The target was bacterial D-aminoacyl-tRNA deacylase.

Target sequence: MRAFVQRVTQASVAVAKEDYERSIEQGFLIFFGVSAFDTEEDYQFILRKIKSLRIFSDEDGKMNLSLKQVNGEILLVSQFTLYGSVKNNNRPSFTNSANPTMATMYYERLISDLSLDYTVKTGIFGADMKVSLLNDGPVSILIDSKEA

Starting nanobody, numbered sequentially along the chain: QVQLVESGGGSVQAGGSLRLSCAASGSDFSYYFWGWFRQAPGKEREGVAALNTRGGRTYYADSVKGRFTVSLDNAKNTVYLQMNSLKPEDTALYYCAARPGETPAGKKGAGPLYWGQGTQVTVSA

Co-folded model of the target and the binder:
């Protein structure tokens, strides 16, 4: 299971066909992807790491503060292309990505679990989305539950 | 407050059909996500089918694709699961879940996911 986390001063998602737009200020833009082989342990690892990730600067300029400590928001966007492989071809292969039902069920669950502690805004699962962000740093962290 | 009530469960022989219903009440919310989940004894809860009213998308687990159909009566806030060609492996407690597009007053972000109590489906060989 993968969460690609970017530290942002602002981010937004738009789906023009649905007249849908959501935005955040300081916080995380998270691209979330589910593999075909993910389990409850993978989910709990991702959830725990998102909640405890320390990538905001403290008073000494060190990345020691969590999202909770800066009252940051989350923009959570589903992204099956995190499992795109170009190892053997220049056109990505997605054979390790979960089927859409498995992916949407974990996505909806992650929304619920993060919303207990944070303001969570979302895209639309499976839609053509336009995402904009200002990466602050830049800071981009890949959380992969299969890499111990 | 918000209640989701499943109905239509029961016992059927393999090859039979059942239609589950899930009605949401206790609010004026419009729901954009509807999901059917199931849990067999000794197993984890798994997703069965989902419907998203934003873009009219439906999703099915591979194990039920072609046999199960999810549908919505938006005027009644009621989702249905038509289950055809039932197998003993479909035996489980079936739950519905729904997420409104509206957020609770004084909160920003995604609305909560509401859950039903479940309805039992038993398929005998």
């Amino acid at each position: 299971m993968r969460a690609f986390v970017q530290r942002v001063t602002q981010a937004s998602v738009a789906v023009a066909k649905e007249d849908y737009e959501r935005s955040i200020e300081q916080g995380f833009l998270i691209f979330f992807g589910v593999s075909a082989f993910d389990t409850e342990e993978d989910y709990q690892f991702i959830l725990r790491k998102i909640k405890s990730l320390r990538i905001f600067s403290d008073e000494d300029g060190k990345m020691n503060l969590s999202l909770k400590q800066v009252n940051g928001e989350i923009l959570l966007v589903s992204q099956f292309t995190l499992y795109g492989s170009v190892k053997n071809n220049n056109r990505p292969s997605f054979t390790n990505s979960a089927n859409p039902t498995m992916a949407t069920m974990y996505y909806e669950r992650l929304i619920s679990d993060l919303s207990l502690d944070y303001t969570v805004k979302t895209g639309i699962f499976g839609a053509d989305m336009k995402v904009s962000l200002l990466n602050d740093g830049p800071v981009s962290i890949l959380i992969d539950s299969k890499e111990a | 407050q918000v209640q989701l009530v499943e109905s239509g469960g029961g016992s059927v022989q393999a090859g039979g059909s059942l239609r589950l219903s899930c009605a949401a009440s206790g609010s004026d919310f419009s729901y954009y996500f509807w999901g059917w989940f199931r849990q067999a004894p000794g197993k984890e809860r798994e997703g069965v089918a989902a419907l998203n009213t934003r873009g009219g998308r439906t999703y099915y687990a591979d194990s039920v694709k072609g046999r199960f159909t999810v549908s919505l009566d938006n005027a009644k806030n009621t989702v249905y699961l038509q289950m055809n060609s039932l197998k003993p492996e479909d035996t489980a407690l079936y739950y519905c879940a729904a997420r409104p597009g509206e957020t609770p007053a004084g909160k920003k972000g995604a609305g909560p996911l509401y859950w039903g109590q479940g309805t039992q489906v038993t398929v005998s060989a």

All structures and binding changes described here were computed, and none was checked by experiment.

## Variant 1: R54Y and Y59H

With R54Y and Y59H in CDR2, predicted affinity was far lower than for the starting design. Binder R54 had rested against target Y20 and I124, close to the like charge of R22, while binder Y59 lay against target P100 and F125. The variant could not be placed reliably on the target. Histidine's smaller, more polar ring may have suited that nonpolar patch poorly, but the two replacements could not be judged separately.

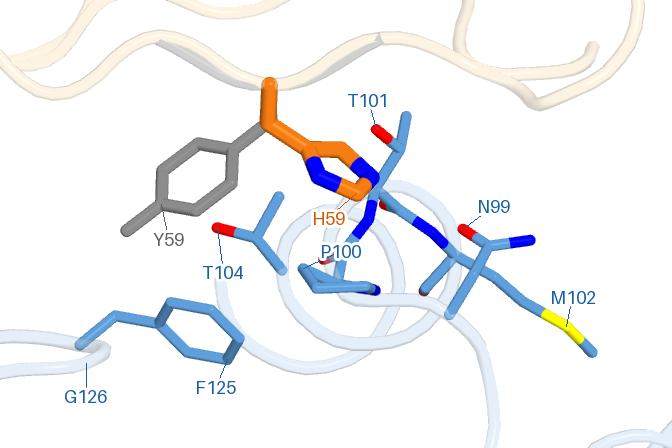
Y59H laid onto the earlier pose near target P100 and F125, with the old side chain gray, the new one orange and target residues blue. Each close-up shows one of several predicted models, with close polar atoms joined by dashes; only those that persist from model to model count as bonds in the text.

## Variant 2: G55H and Y59S

Combining G55H with Y59S in CDR2 was expected to hurt greatly. The backbone of binder G55 had hydrogen-bonded to target E18, and glycine permits turns that other residues resist. Serine at 59 removed the ring that met target P100 and F125. Either change might explain why no dependable complex emerged. The starting sequence remained the working design.

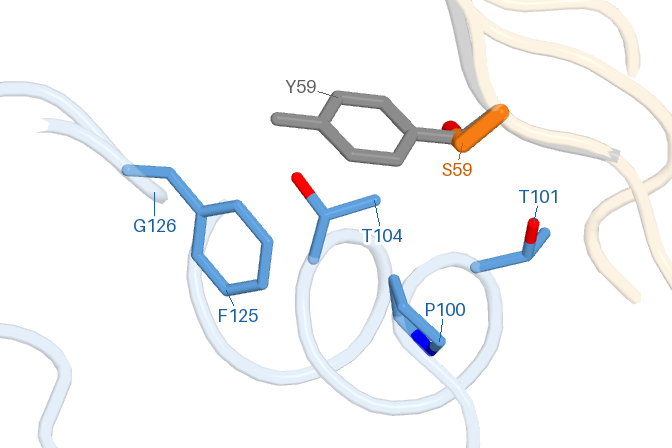
Y59S laid onto the earlier pose near target P100, T101 and F125.

## Variant 3: Y31I and R54Y

The variant carrying Y31I in CDR1 and R54Y in CDR2 outperformed the working design in silico and took its place. Binder position 31 made no lasting target contact as either residue. Y54 kept the contacts with target Y20 and I124 and added E18, plausibly supplying nonpolar surface without repelling target R22, although its effect was not isolated. Its presence here also cast suspicion on Y59H in variant 1.

Elsewhere, binder R57 gained a salt bridge to target E18 and the binder's L113 backbone bonded to target S112, while binder R99 lost hydrogen bonds to target S112 and the E108 backbone.

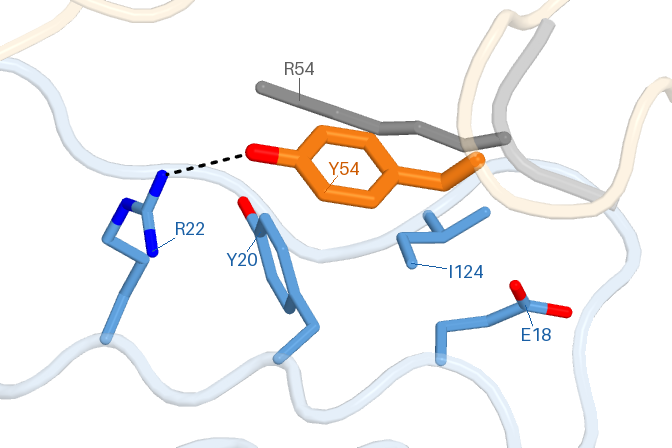
R54Y beside target E18, Y20, R22 and I124.

## Variant 4: R57K and L113V

R57K in CDR2 and L113V in CDR3 left the nanobody far behind in the prediction. Binder R57 had paired with target E18 and leaned on A127, whereas lysine instead hydrogen-bonded to the target's G126 backbone. Binder V113 preserved the backbone bond to target S112 and also nestled against that residue. The contacts therefore pointed toward position 57, where positive charge alone did not reproduce arginine's interactions.

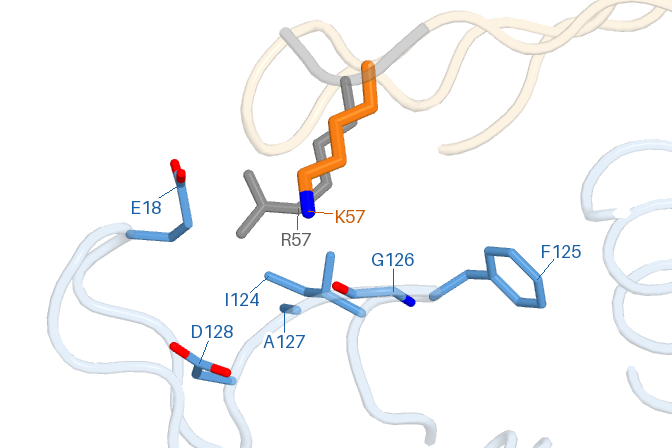
R57K near target E18, G126 and A127.

## Variant 5: R57S and L113R

The pair R57S and L113R was predicted to bind much more weakly, and its orientation was uncertain. Serine was probably too short to bridge target E18 and A127 as binder R57 had. The second replacement put a long, charged side chain where the binder's backbone had bonded to target S112, which may have added to the loss.

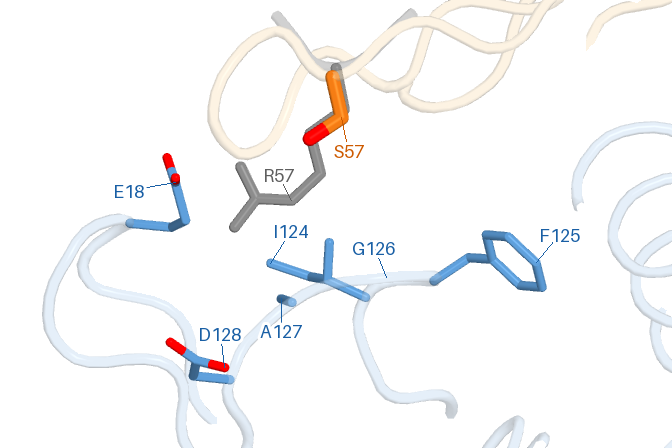
R57S laid onto the earlier pose near target E18 and A127.

## Variant 6: Y32M and F33K

Replacing neighboring CDR1 aromatics through Y32M and F33K lowered predicted affinity sharply. Binder Y32 had only grazed target E108 and G123 to F125, while binder F33 sat against the helical target residues T104 and E108. Lysine might in principle have paired with that glutamate, but no credible arrangement was found. The flat rings may have supported the interface in a way flexible chains could not.

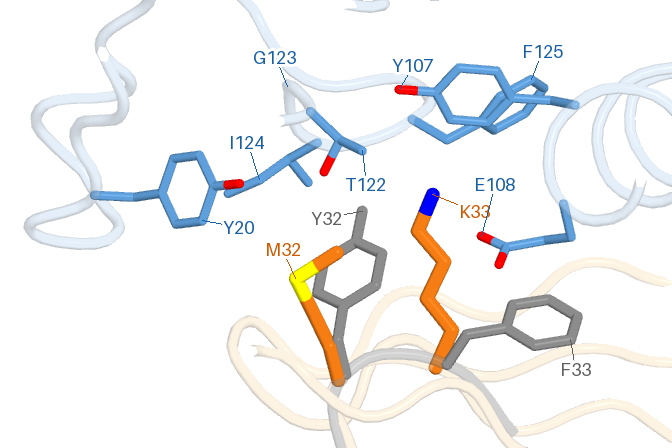
Y32M and F33K laid onto the earlier pose near target E108, I124 and F125.

## Variant 7: Y32F and R99K

Y32F in CDR1 with R99K in CDR3 underperformed badly in silico, leaving the binding mode unresolved. Phenylalanine removed only a hydroxyl from a lightly engaged binder residue. Binder R99 had formed a salt bridge with target E108 and lain against I111, so losing its reach and flat guanidinium group seemed the likelier cause.

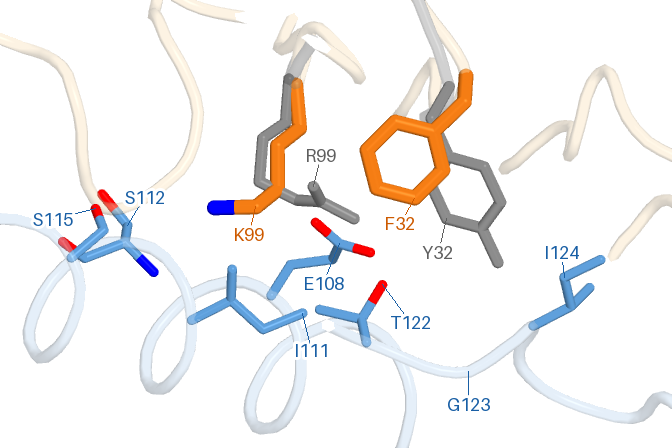
R99K and Y32F laid onto the earlier pose near target E108, I111 and I124.

## Variant 8: R57N and P112T

Predicted affinity fell steeply with R57N in CDR2 and P112T in CDR3. Asparagine lacked the charge and length with which binder R57 had reached target E18 and A127. Binder P112 had merely brushed target S112 and S115, but its ring may have stiffened the loop. Without a trustworthy structure, neither explanation could be preferred.

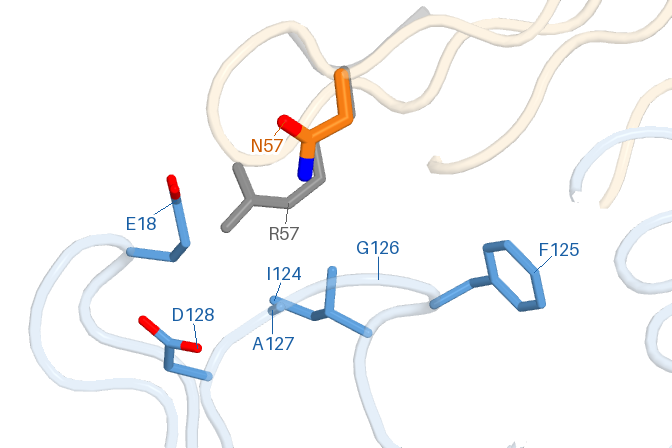
R57N laid onto the earlier pose near target E18, G126 and A127.

## Variant 9: Y32R and F33L

The CDR1 replacements Y32R and F33L came out behind in the prediction. Binder R32 formed hydrogen bonds to target T122 and the G123 backbone, where tyrosine had made only glancing contact. Binder L33 still met target E108 but no longer T104. The new polar bonds perhaps failed to repay the loss of aromatic surface and the cost of partly burying a charge.

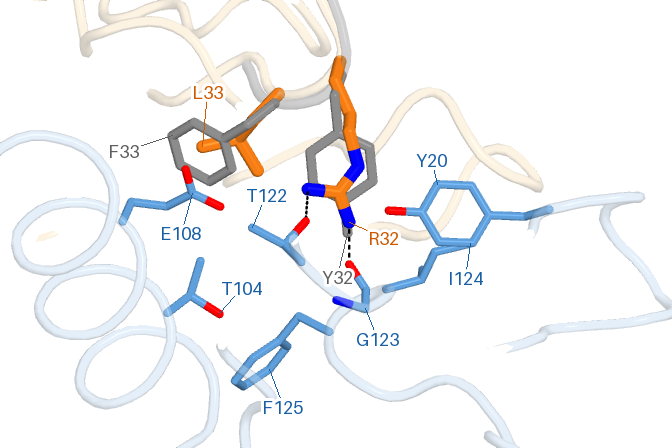
Y32R and F33L near target T104, E108, T122 and G123.

## Variant 10: A50S and P112L

A50S in CDR2 together with P112L in CDR3 was expected to hurt binding severely, and the complex could not be modelled with confidence. Binder A50 had only skimmed target T104, as binder P112 had target S112 and S115. Such faint contacts did not explain the result, though a change in the nanobody's own shape might have.

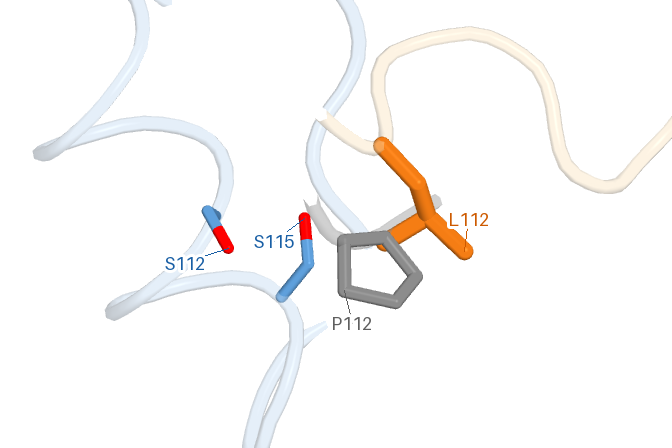
P112L beside target S112 and S115.

## Variant 11: R57W and G109Y

With R57W in CDR2 and G109Y in CDR3, the nanobody was predicted to bind far more weakly. Tryptophan could not replace the ionic pairing of binder R57 with target E18. Binder G109 had lain just within reach of target T119 to K121, where a tyrosine might have crowded the strand. No reliable placement was available to test either idea.

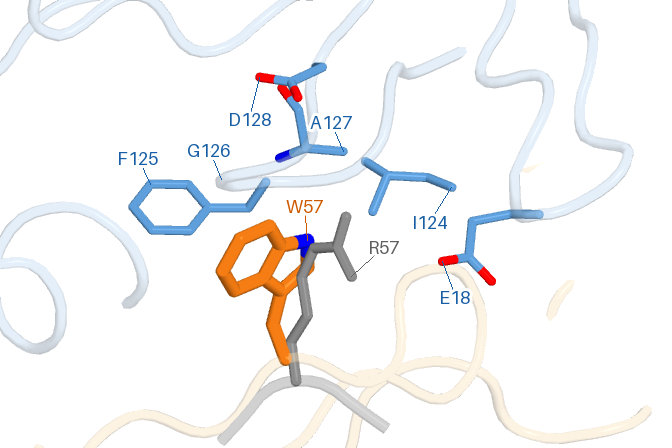
R57W laid onto the earlier pose near target E18, F125 and A127.

## Variant 12: E102D and A105T

Making E102D and A105T in CDR3 gave higher predicted affinity, and this variant became the working design. Binder D102 retained glutamate's salt bridge to target R22 and also settled against R22 and K121. Binder T105 lightly touched target K121, whereas alanine had made no persistent contact. The shorter acid may have drawn the loop closer to these basic residues, though the credit belonged to the pair.

Binder A50, Y59 and P104 gained contacts with target M105, T104 and R22, respectively. Binder Y54 lost its contact with target E18, and binder R57 its salt bridge to that residue. The bond from the binder's A61 backbone to target T101 also disappeared. That salt bridge alone was thus unlikely to account for arginine's apparent value.

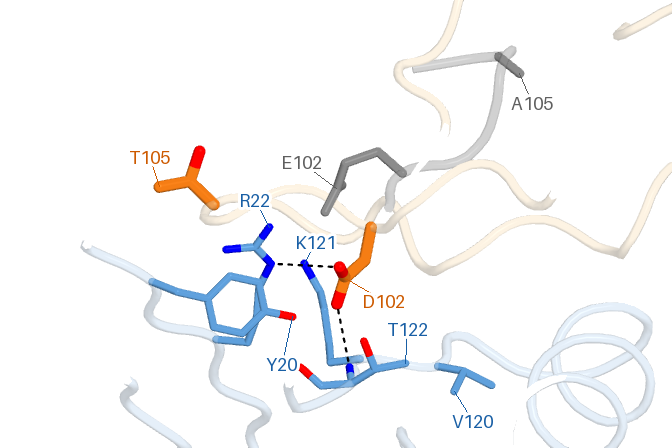
E102D and A105T near target R22 and K121.

## Variant 13: D28T and N52I

D28T in CDR1 and N52I in CDR2 left predicted affinity essentially unchanged, and neither was kept. Binder position 28 had no stable target contact before or after. Binder I52 rested on target F125, which asparagine had only grazed, and the binder's A61 bond to target T101 returned. These gains may have been offset as binder A50, Y59 and D102 lost contact with target M105, T104 and K121, respectively.

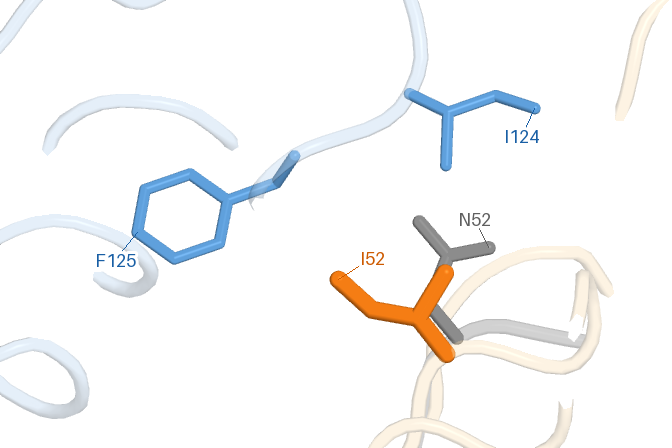
N52I beside target I124 and F125.

## Variant 14: T103W and K107R

The CDR3 pair T103W and K107R fell far behind in the prediction and yielded no convincing complex. The backbone of binder T103 had bonded to target K121, and binder K107 had formed salt bridges with target E25 and E73. Tryptophan's bulk may have displaced the loop, or arginine may have fitted poorly between the acids despite keeping the charge.

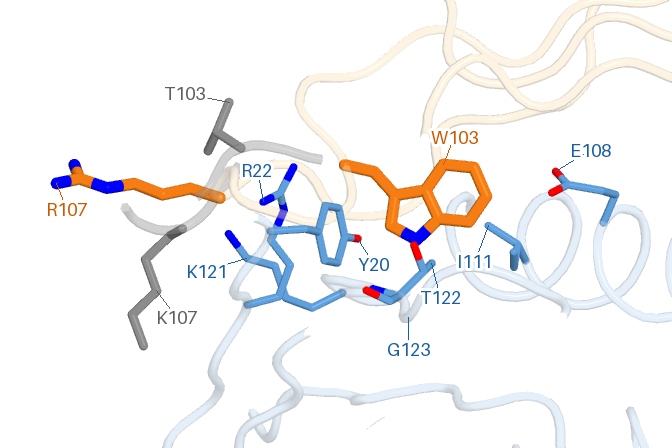
T103W and K107R laid onto the earlier pose near target R22, K121 and T122.

## Variant 15: P104Q and P112S

Exchanging CDR3 prolines through P104Q and P112S produced a large drop in predicted affinity. Binder P104 had pressed against target R22, and binder P112 against target L116. Glutamine only brushed target K121, and serine only target S112 and L116, suggesting a looser loop. Binder A50, Y59 and D102 also lost close contact with target M105, T104 and R22, respectively. Recovery of the binder's R57 salt bridge and A61 hydrogen bond did not compensate.

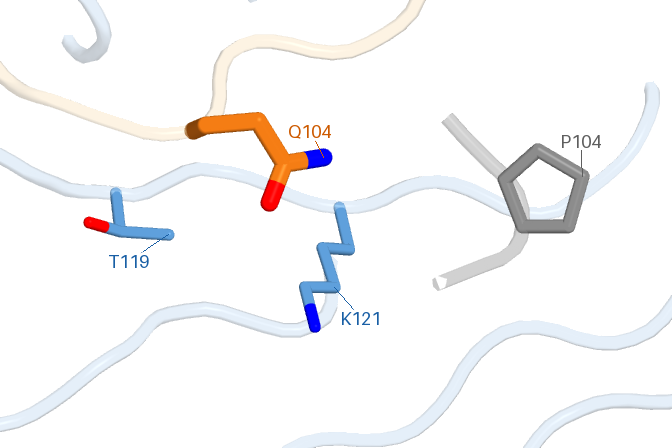
P104Q near target T119 and K121, with the old binder laid onto the new pose.

## Variant 16: T103Q and P112L

T103Q with P112L, both in CDR3, underperformed the working design in silico. Binder Q103 lay against target R22 but lacked threonine's backbone bond to target K121. Binder L112 kept the contact with target L116 and added S115. As in variant 15, binder A50, Y59 and D102 lost contacts while the A61 bond returned. Leucine could evidently be accommodated here, but the added surface may not have made up for a shifted loop.

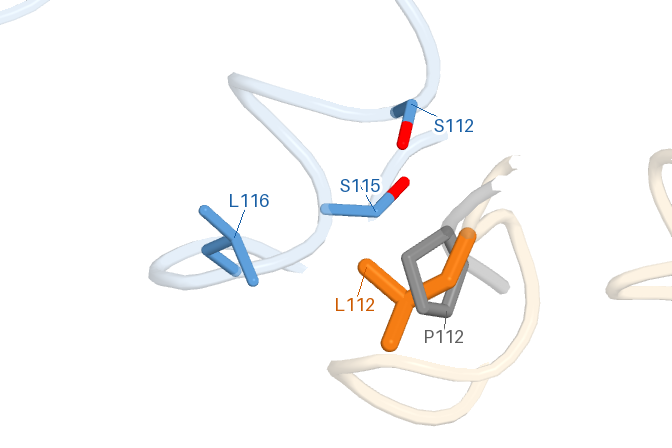
P112L beside target S112, S115 and L116.

## What the predictions favored

Variant 12 was the best design overall. It carried Y31I, R54Y, E102D and A105T, had a confidently modelled interface, and was predicted to bind much more tightly than the starting nanobody.

Final sequence: QVQLVESGGGSVQAGGSLRLSCAASGSDFSIYFWGWFRQAPGKEREGVAALNTYGGRTYYADSVKGRFTVSLDNAKNTVYLQMNSLKPEDTALYYCAARPGDTPTGKKGAGPLYWGQGTQVTVSA

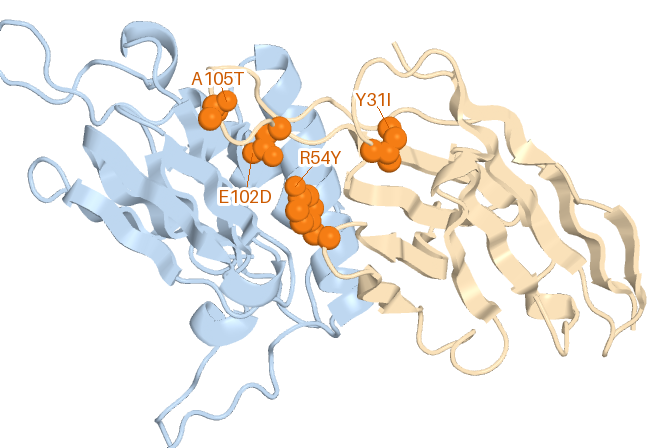
The whole final complex, with the target pale blue, the binder pale orange and side chains that differ from the start as orange spheres.

Against the target's nonpolar surfaces, the predictions favored aromatic side chains. Binder Y54 covered target Y20 and I124 and, like binder Y32, hydrogen-bonded to target R22. Binder Y59 met target P100, T101, T104 and F125. Along the target helix, binder F33 lay against E108, and binder F37 and A50 against M105.

Charged sites favored complementary partners of particular shapes: binder D102 at target R22, binder R99 at target E108, and binder K107 between target E25 and E73. Arginine also appeared preferable at binder position 57, beside target A127. CDR3 held the target's V120 and K121 through backbone bonds from binder T103, G106, K108 and A110, with prolines at binder positions 104 and 112 and the small G109 possibly maintaining its shape.

Because replacements always came in pairs, these preferences remained inferences. The predictions argued against placing positive charge beside target R22, removing the aromatics at binder positions 33 and 59, treating lysine and arginine as interchangeable, or altering the CDR3 prolines and the compact residues along the target strand.